# Side-chain changes in a minibinder against an Immunity protein 63 domain-containing protein

The target was an Immunity protein 63 domain-containing protein from Actinomycetes, or possibly one domain of it: MLDLTTLDLDGIATALSDQEHYEHRRLVNPETGEIVFWTADGGIDGHHPVDLDELDMDLIAIDPLPSHVWYQDMADFADGISDEQAQRRLARAIRSRGAFRRFRDELYEEYPQLMPAWHAFRDSRALRRAVEWLVDHQLVTEADAELYLAVHPTPTLP

The starting design was a 74-residue minibinder: GYYEFKRRLRRKFGTRGVLIFQRFAFQMGWNRFFDPADTDLDEEEAEEAMREIIRRFKDYLKENGYDDILDYLQ

Backbone model:
Amino acid sequence: MLDLTTLDLDGIATALSDQEHYEHRRLVNPETGEIVFWTADGGIDGHHPVDLDELDMDLIAIDPLPSHVWYQDMADFADGISDEQAQRRLARAIRSRGAFRRFRDELYEEYPQLMPAWHAFRDSRALRRAVEWLVDHQLVTEADAELYLAVHPTPTLP
Amino acid sequence: GYYEFKRRLRRKFGTRGVLIFQRFAFQMGWNRFFDPADTDLDEEEAEEAMREIIRRFKDYLKENGYDDILDYLQ
């Protein structure tokens, strides 16, 4: 079991949120907690091609979560804020293609005062997913995860 | 583009370079702008967005002391 307080949770959250596709993997070394980057043509750290199944290391892939997981964060934020005009405009921004861009642009251009709340909410959701990923892969205990998340609660939306 | 920029960083700085940029992009909310399943940007708009992202990334590199990467991009 790894020590949750020493892990790069932001790195795991970033890996879970990345939509990067072809021939790239982000993995965790279960003995050290180190995040490793692998490619089909460069293997570990770009040295030479190595098949993941042939590595002398038991690495665990951090597979990106699907877009609808991250879309739901935007939807929940829009639904949870008290400013009814902002709520309607943010909800509209995410209804069609370009949802991620339009949501961010709306916040930056029209509701910059909501940006700190959005970042705190988004980061809290991403942190929770990183911790849950670690529990799901038996890298940390449920007890340690519960203690950690109890002191990092989801922020109250304005 | 976005993916091509990430490949440049990986070639020059390895895993470290890619992870630094990915963390920055996530913090700024840009990591999903270019998702093929979502994006509404045309080629010209995407290039303009990428120029702004690189400009902001340089500020991030300076603020966080990643001088080797900053020097490469200038």
């Amino acid at each position: 079991m790894l020590d949750l307080t020493t892990l790069d949770l932001d790195g795991i959250a970033t890996a879970l949120s990345d939509q990067e596709h072809y021939e790239h993997r982000r993995l965790v070394n279960p003995e050290t907690g180190e995040i490793v980057f692998w490619t089909a043509d460069g293997g570990i750290d770009g040295h030479h091609p190595v098949d993941l199944d042939e590595l002398d290391m038991d690495l665990i892939a951090i597979d990106p979560l699907p877009s609808h997981v991250w879309y739901q964060d935007m939807a929940d934020f829009a639904d949870g804020i008290s400013d009814e005009q902002a709520q309607r405009r943010l909800a509209r921004a995410i209804r069609s293609r370009g949802a991620f861009r339009r949501f961010r642009d709306e916040l930056y251009e029209e509701y910059p005062q909501l940006m700190p709340a959005w970042h705190a909410f988004r980061d809290s959701r991403a942190l929770r997913r990183a911790v849950e990923w670690l529990v799901d892969h038996q890298l940390v205990t449920e007890a340690d995860a519960e203690l950690y998340l109890a002191v990092h609660p989801t922020p109250t939306l304005p | 583009g976005y993916y091509e920029f990430k490949r440049r960083l990986r070639r020059k700085f390895g895993t470290r370079g890619v992870l630094i940029f990915q963390r920055f992009a996530f913090q700024m909310g840009w990591n999903r702008f270019f998702d093929p399943a979502d994006t509404d940007l045309d080629e010209e708009e995407a290039e303009e967005a990428m120029r702004e992202i690189i400009r902001r990334f340089k500020d991030y590199l300076k603020e966080n002391g990643y001088d080797d990467i900053l020097d490469y991009l200038q």

All structures and binding outcomes described here were computed, not measured.

The site spanned a strand region of the target, including His24, Arg26, Ile35, Phe37 and Thr39, and a helical region, including Trp70, Phe100, Arg101, Arg104 and Arg122. It also took in Ser17, Asp18 and Gln19. The binder's first two helices met the strands, while the long loop after its second helix ran along the target from Arg97 to Arg104.

Each mutant was made from, and compared with, the working design: the best sequence up to that point, initially the starting one.

## Phe33Asn

The Phe33Asn mutant was predicted to bind far less strongly than the working design. In the binder's loop, Phe33 had rested against target Phe100, Arg101 and Arg104. The mutant could not be placed reliably, but a small polar amide was probably a poor substitute for a ring lying against aromatic and arginine side chains.

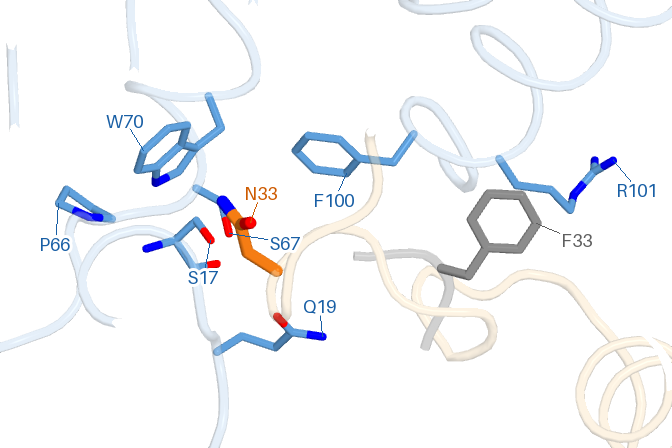
Phe33Asn, overlaid on the earlier pose near target Trp70, Phe100 and Arg101, with the old side chain gray, the new one orange and target residues blue. These views use one predicted model apiece and draw its polar contacts as dashes; the discussion ignores those that don't recur across predictions.

## Phe26Tyr

Modelling placed Phe26Tyr below the working design. Phe26, on the binder's second helix, had packed against target Ser17 and Ala126, with a backbone hydrogen bond to Arg122. The mutant's position was uncertain, though the added hydroxyl may have lacked room or a hydrogen-bonding partner.

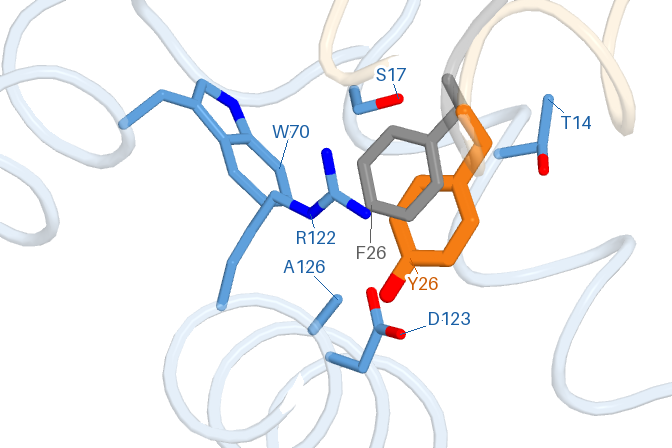
Phe26Tyr, overlaid on the earlier pose near target Ser17, Arg122 and Ala126.

## Tyr3Gln/Trp30Arg

Relative to the working design, Tyr3Gln/Trp30Arg made the predicted interaction much weaker. Tyr3, on the binder's first helix, had only grazed target Gln19, while Trp30 in the loop had leaned on target Arg104. No dependable complex emerged. Repulsion between the two arginines was a plausible cause, but neither mutation was tried alone.

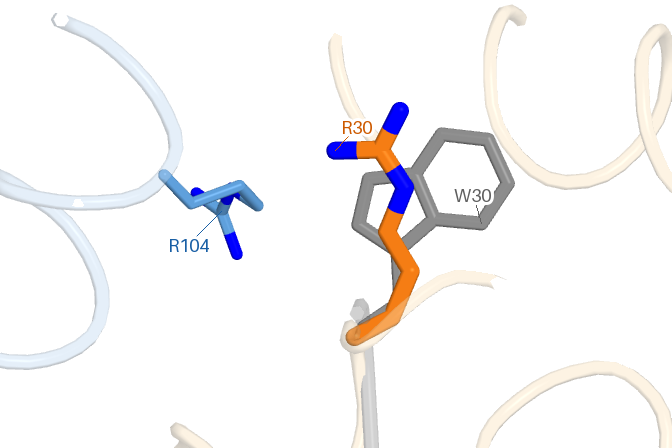
Trp30Arg beside target Arg104.

## Leu41Gln

The computed outcome for Leu41Gln, compared with the working design, was a large loss. Leu41 in the binder's loop had packed against target Arg101. Although the mutant's contacts could not be established, polar glutamine presumably covered the arginine's hydrocarbon stem less well. The starting sequence remained the working design.

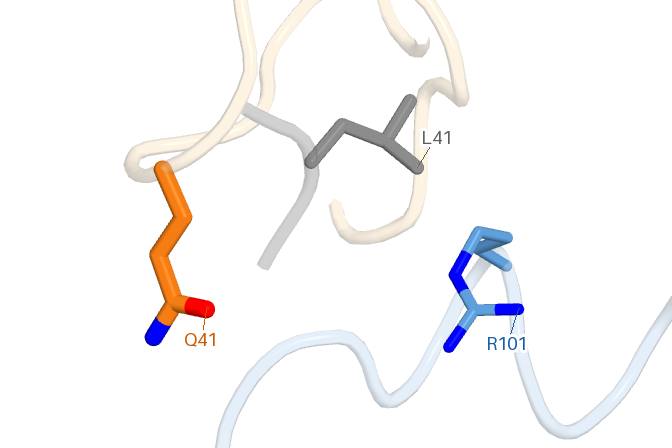
Leu41Gln, overlaid on the earlier pose beside target Arg101.

## Tyr3Glu/Lys6Leu

In the prediction, Tyr3Glu/Lys6Leu appeared to bind more strongly than the working design. On the binder's first helix, Glu3 formed a hydrogen bond to target His21, where tyrosine had only brushed Gln19. Leu6 gave up the lysine's salt bridge with target Asp18 for a light touch on His24.

In the loop, binder Asp35 traded a hydrogen bond to target Ser67 for a backbone one to Gln19, and binder Asp38 lost one to target Gly98. The new histidine contact may have helped, but the mutations' effects could not be separated. Both were carried forward.

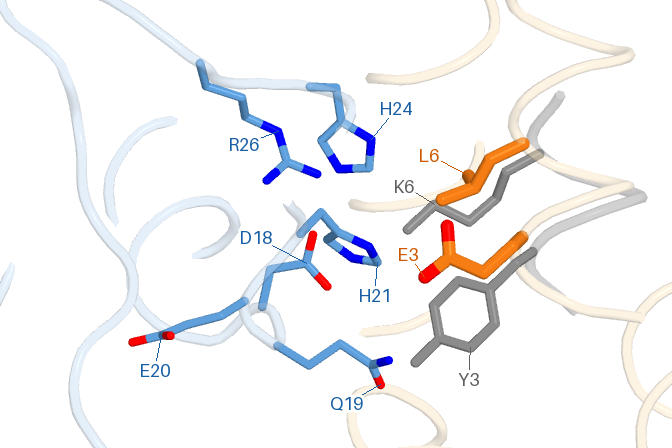
Tyr3Glu/Lys6Leu near target Asp18, Gln19, His21 and His24.

## Phe26Tyr/Arg32Asn

The calculation put Phe26Tyr/Arg32Asn far below the working design. Arg32 in the binder's loop had hydrogen-bonded to the backbone of target Ser17, Asp18 and Leu65 and packed against Gln19, Ser67 and Phe100. Binder Phe26 had contacted target Ser17, Arg122 and Ala126. The mutant had no trustworthy placement. Asparagine was probably too short to span the arginine's partners, and Phe26Tyr had already been unfavorable alone.

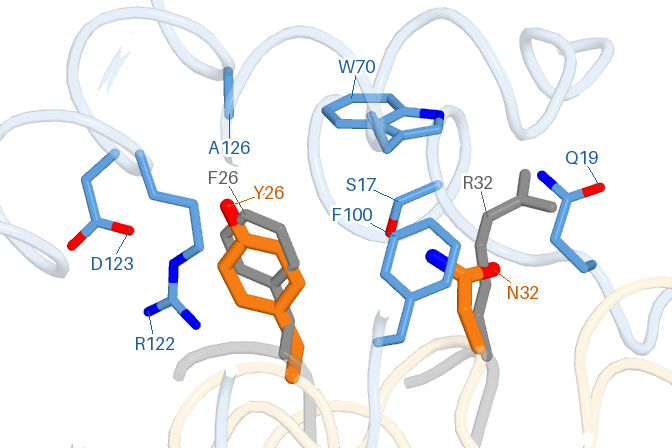
Phe26Tyr/Arg32Asn among target Ser17, Gln19, Phe100, Arg122 and Ala126.

## Arg32Thr

Against the working design, Arg32Thr greatly weakened the modelled interaction. This mutant isolated binder position 32, although its own contacts were unresolved. Arginine can donate hydrogen bonds in several directions from the end of a long chain, and short, branched threonine was unlikely to bridge the backbone of target Ser17, Asp18 and Leu65.

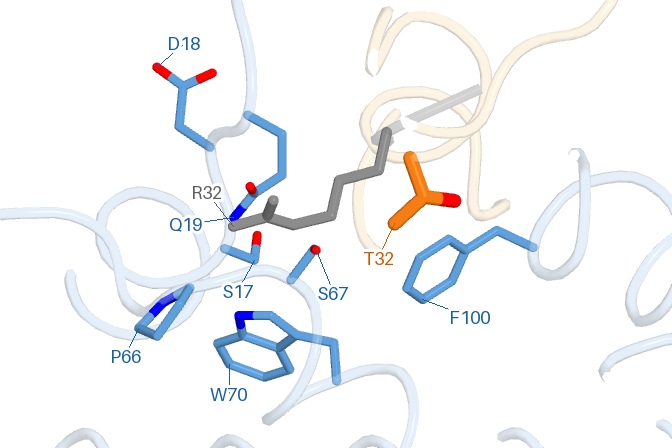
Arg32Thr near target Ser17, Asp18, Ser67 and Phe100.

## Leu19Tyr/Phe26Lys

For Leu19Tyr/Phe26Lys, the predicted result was a heavy loss against the working design. On the binder's second helix, Leu19 had met target Ile35, and Phe26 had sat against target Ser17, Arg122 and Ala126. No clear binding arrangement was found. Tyrosine may have crowded the isoleucine, lysine may have been repelled by the arginine, or both.

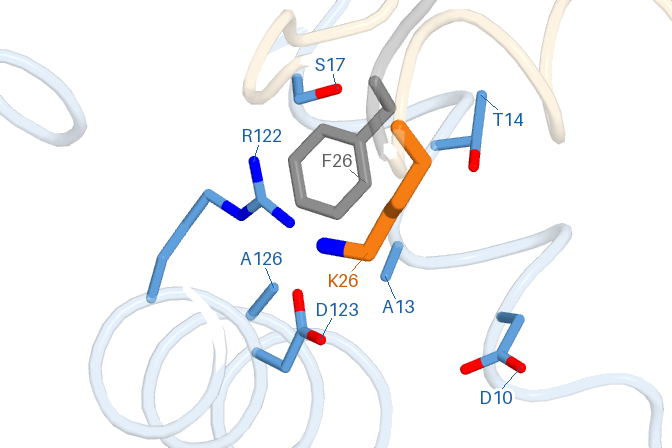
Phe26Lys, overlaid on the earlier pose near target Ser17, Arg122, Asp123 and Ala126.

## Phe33Pro

The Phe33Pro mutant was expected to bind much less strongly than the working design. Like asparagine, proline removed the ring that had covered target Phe100, Arg101 and Arg104, and left the binder's placement in doubt. Proline also restricts the backbone, but lost aromatic packing was the simplest explanation for both results.

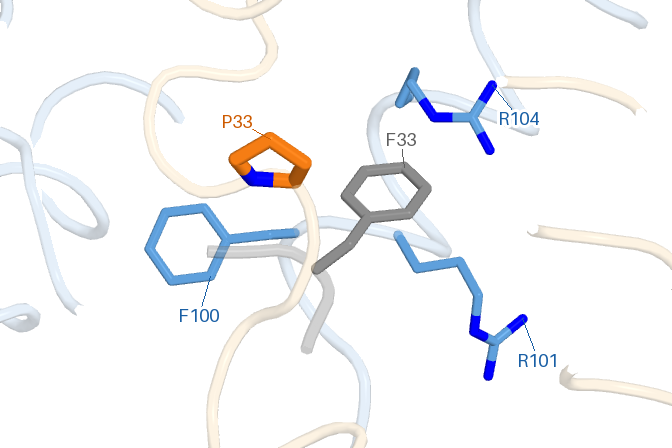
Phe33Pro beside target Phe100, Arg101 and Arg104.

## Phe34Val

Prediction ranked Phe34Val far below the working design. Phe34 in the binder's loop had made only glancing contact with target Gln19, and the mutant gave no reliable complex, so target contacts did not explain the loss. The ring may have supported the loop's own shape.

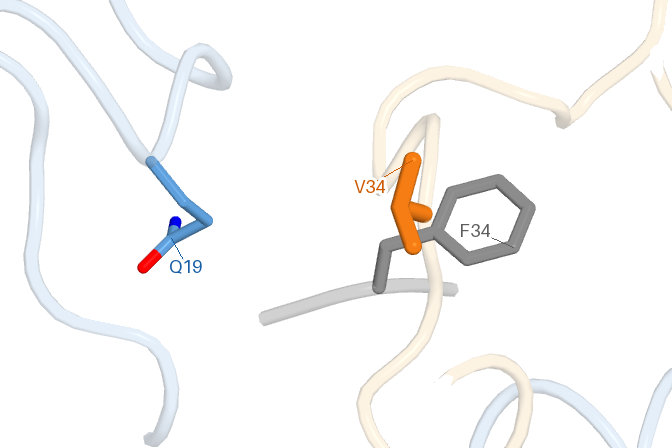
Phe34Val near target Gln19.

## Phe26Leu/Gly29Ala

Compared with the working design, Phe26Leu/Gly29Ala made the computed interaction far weaker. Binder Leu26 packed against target Thr14, abandoning the ring's contacts with Ser17, Arg122 and Ala126. In the binder's loop, Gly29 had skimmed target Arg104 and Arg122, whereas alanine made no lasting contact.

Binder Asp35 also switched its hydrogen bonding from target Gln19 back to Ser67, and binder Arg56 approached the similarly charged target Arg104. Losing either the ring or glycine's backbone freedom could have been responsible.

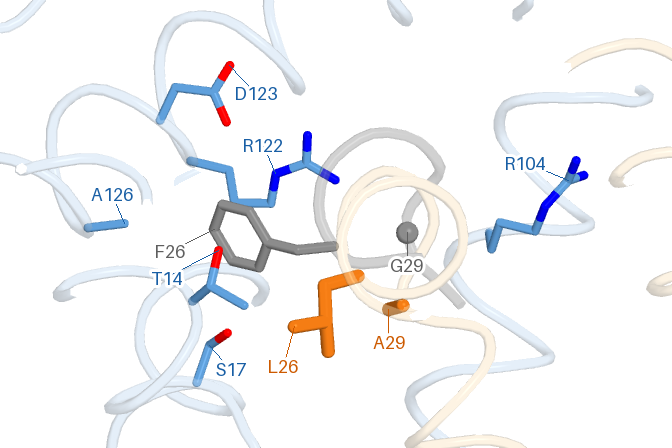
Phe26Leu/Gly29Ala among target Thr14, Ser17, Arg104, Arg122 and Ala126.

## Phe26Ser/Arg56Val

The modelled outcome for Phe26Ser/Arg56Val was a large loss relative to the working design. Serine removed most of the side chain that had met target Ser17, Arg122 and Ala126. On the binder's third helix, valine could not reproduce Arg56's hydrogen bond to target Tyr108. The mutant's geometry was uncertain, and either change might have mattered.

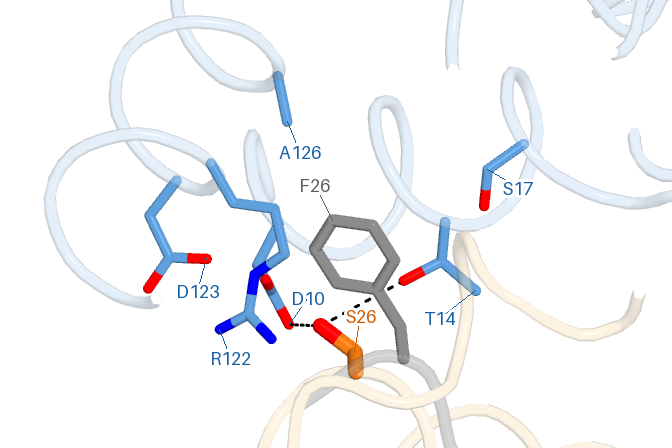
Phe26Ser near target Thr14, Ser17, Arg122 and Ala126.

## Trp30Phe

The Trp30Phe mutant was predicted to bind more strongly than the working design. In the binder's loop, phenylalanine lay against target Arg104 as tryptophan had, keeping an aromatic ring beside the positive charge. Binder Asp38 gained packing against target Ala99, although binder Asn31 lost a hydrogen bond to the backbone of target Ser17, and binder Arg56 came close to target Arg104.

These mixed changes offered no clear explanation, but the smaller ring may have let the loop settle better. Phe30 joined Glu3 and Leu6 in the working design.

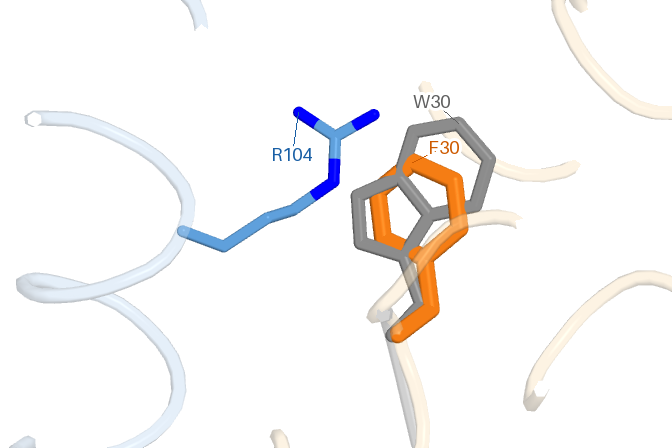
Trp30Phe beside target Arg104.

## Leu6Tyr/Phe34Ile

Modelling put Leu6Tyr/Phe34Ile far beneath the working design. Binder Leu6 and Phe34 had only lightly touched target His24 and Gln19, respectively, and the mutant could not be positioned with confidence. The result echoed Phe34Val, suggesting that beta-branched residues suited that loop position poorly, though Tyr6 might also have contributed.

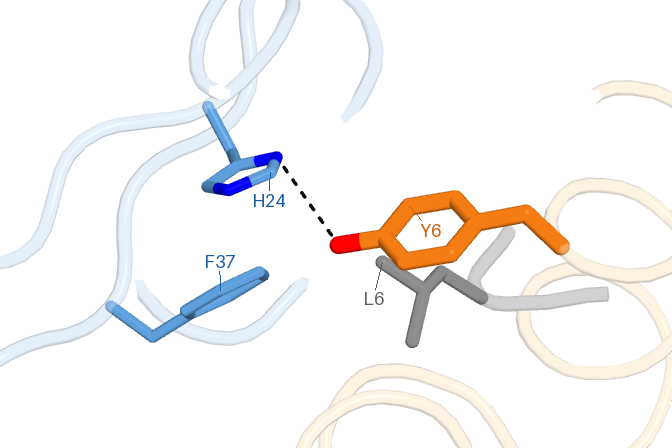
Leu6Tyr near target His24 and Phe37.

## Arg10Phe

Relative to the working design, Arg10Phe strengthened the predicted interaction. Arg10, on the binder's first helix, had packed against target Phe37 and Thr39. Phenylalanine kept both partners and also lay along the target loop from Gly42 to Gly46. Glycines leave the backbone exposed, which probably offered a good surface for a flat ring.

Nearby, binder Arg7 gained a salt bridge with target Asp41, and binder Arg11 a backbone hydrogen bond to target His47. Phe10 was kept.

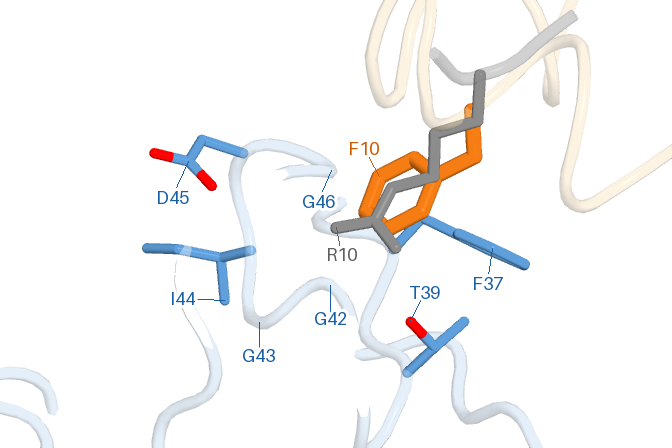
Arg10Phe with target Phe37, Thr39 and the Gly42 to Gly46 loop.

## Asn31Lys

With the working design as the reference, the computed outcome for Asn31Lys was a wash. Asn31 in the binder's loop had scarcely contacted target Ser17 and Phe100. Lysine packed against target Ser17 and formed a salt bridge with Asp18, but also sat near the target's Arg26, where repulsion may have cancelled the benefit. Binder Glu3 gained packing against target His21. The mutation was not carried forward.

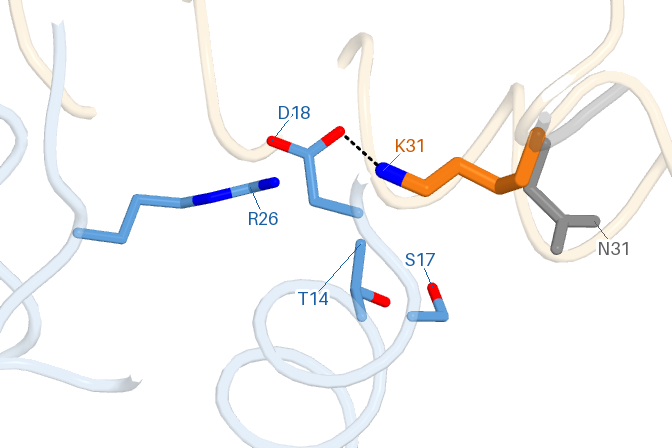
Asn31Lys among target Thr14, Ser17, Asp18 and Arg26.

## Glu3Tyr/Val18Ala

As modelled, Glu3Tyr/Val18Ala seemed to bind more strongly than the working design. Binder Glu3 had by then been hydrogen-bonding to target His24. Tyrosine, the starting residue, now hydrogen-bonded to target Asp18 and Gln19 and packed against His21 and His24. On the binder's second helix, Ala18 met target Phe37 as valine had.

Binder Asn31 gained hydrogen bonds to target Ser17 and Gln19, and binder Arg32 one to target Ser67. Binder Phe10 and Phe33 lost packing against target Asp45 and Phe100, respectively. Tyrosine's fuller engagement than at the start suggested that its fit depended on the surrounding residues, perhaps including the smaller Ala18. Neither mutation was isolated, and both were kept.

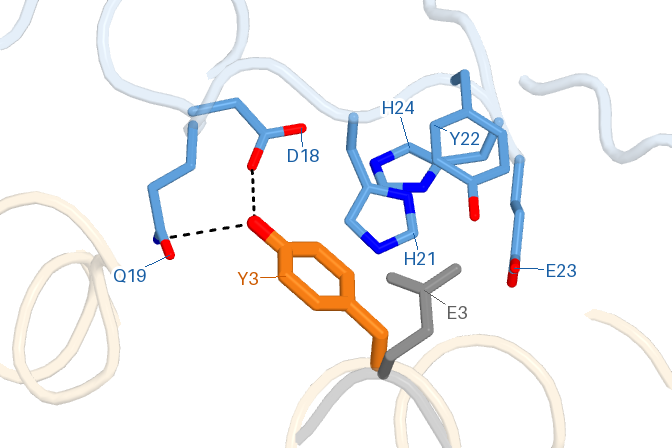
Glu3Tyr near target Asp18, Gln19, His21 and His24.

## Arg23Glu

The calculation placed Arg23Glu far below the working design. Arg23, on the binder's second helix, had formed a salt bridge with target Asp8. The mutant yielded no dependable arrangement, but reversing the charge probably turned attraction into repulsion. Arg23 stayed.

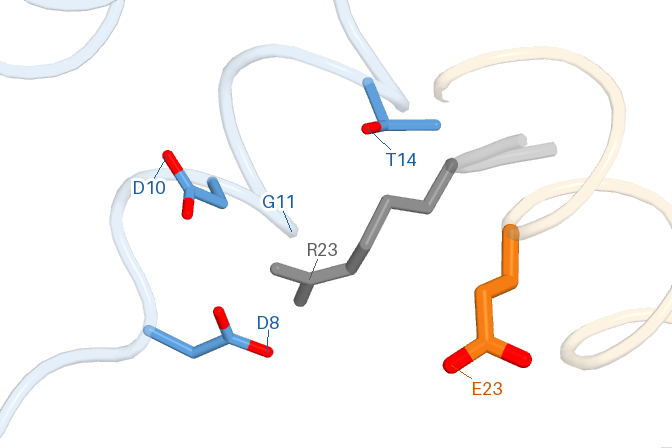
Arg23Glu near target Asp8, Asp10, Gly11 and Thr14.

## The best design

The highest-ranked design carried Lys6Leu/Arg10Phe/Val18Ala/Trp30Phe and was predicted to bind far better than the start: GYYEFLRRLFRKFGTRGALIFQRFAFQMGFNRFFDPADTDLDEEEAEEAMREIIRRFKDYLKENGYDDILDYLQ

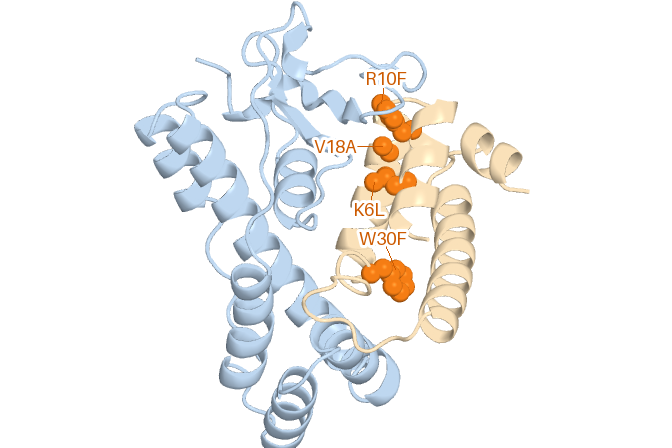
The whole final complex, with the target pale blue, the binder pale orange and side chains that differed from the start as orange spheres.

## What the target wanted from a binder

The predictions favored aromatic rings across the interface: binder Phe10 against target Phe37 and the adjoining glycine-rich loop, Phe26 against target Ser17, Arg122 and Ala126, and Phe33 against target Arg101 and Arg104. The choice of ring mattered, since phenylalanine outranked tyrosine at binder position 26 and tryptophan at position 30, beside target Arg104.

They also favored a long hydrogen-bond donor at binder position 32 to reach the target backbone, a positive charge at 23 opposite target Asp8, and a nonpolar side chain at 41 against target Arg101. Binder Tyr3, Leu6 and Ala18 belonged to the best combination, but were supported only by paired mutations.

The changes to avoid, by these predictions, were shortening binder Arg32, making position 23 acidic or position 41 polar, and replacing the rings at 26, 33 or 34, even though the last hardly touched the target. A salt bridge that also brought like charges together, as with binder Lys31, offered no predicted advantage.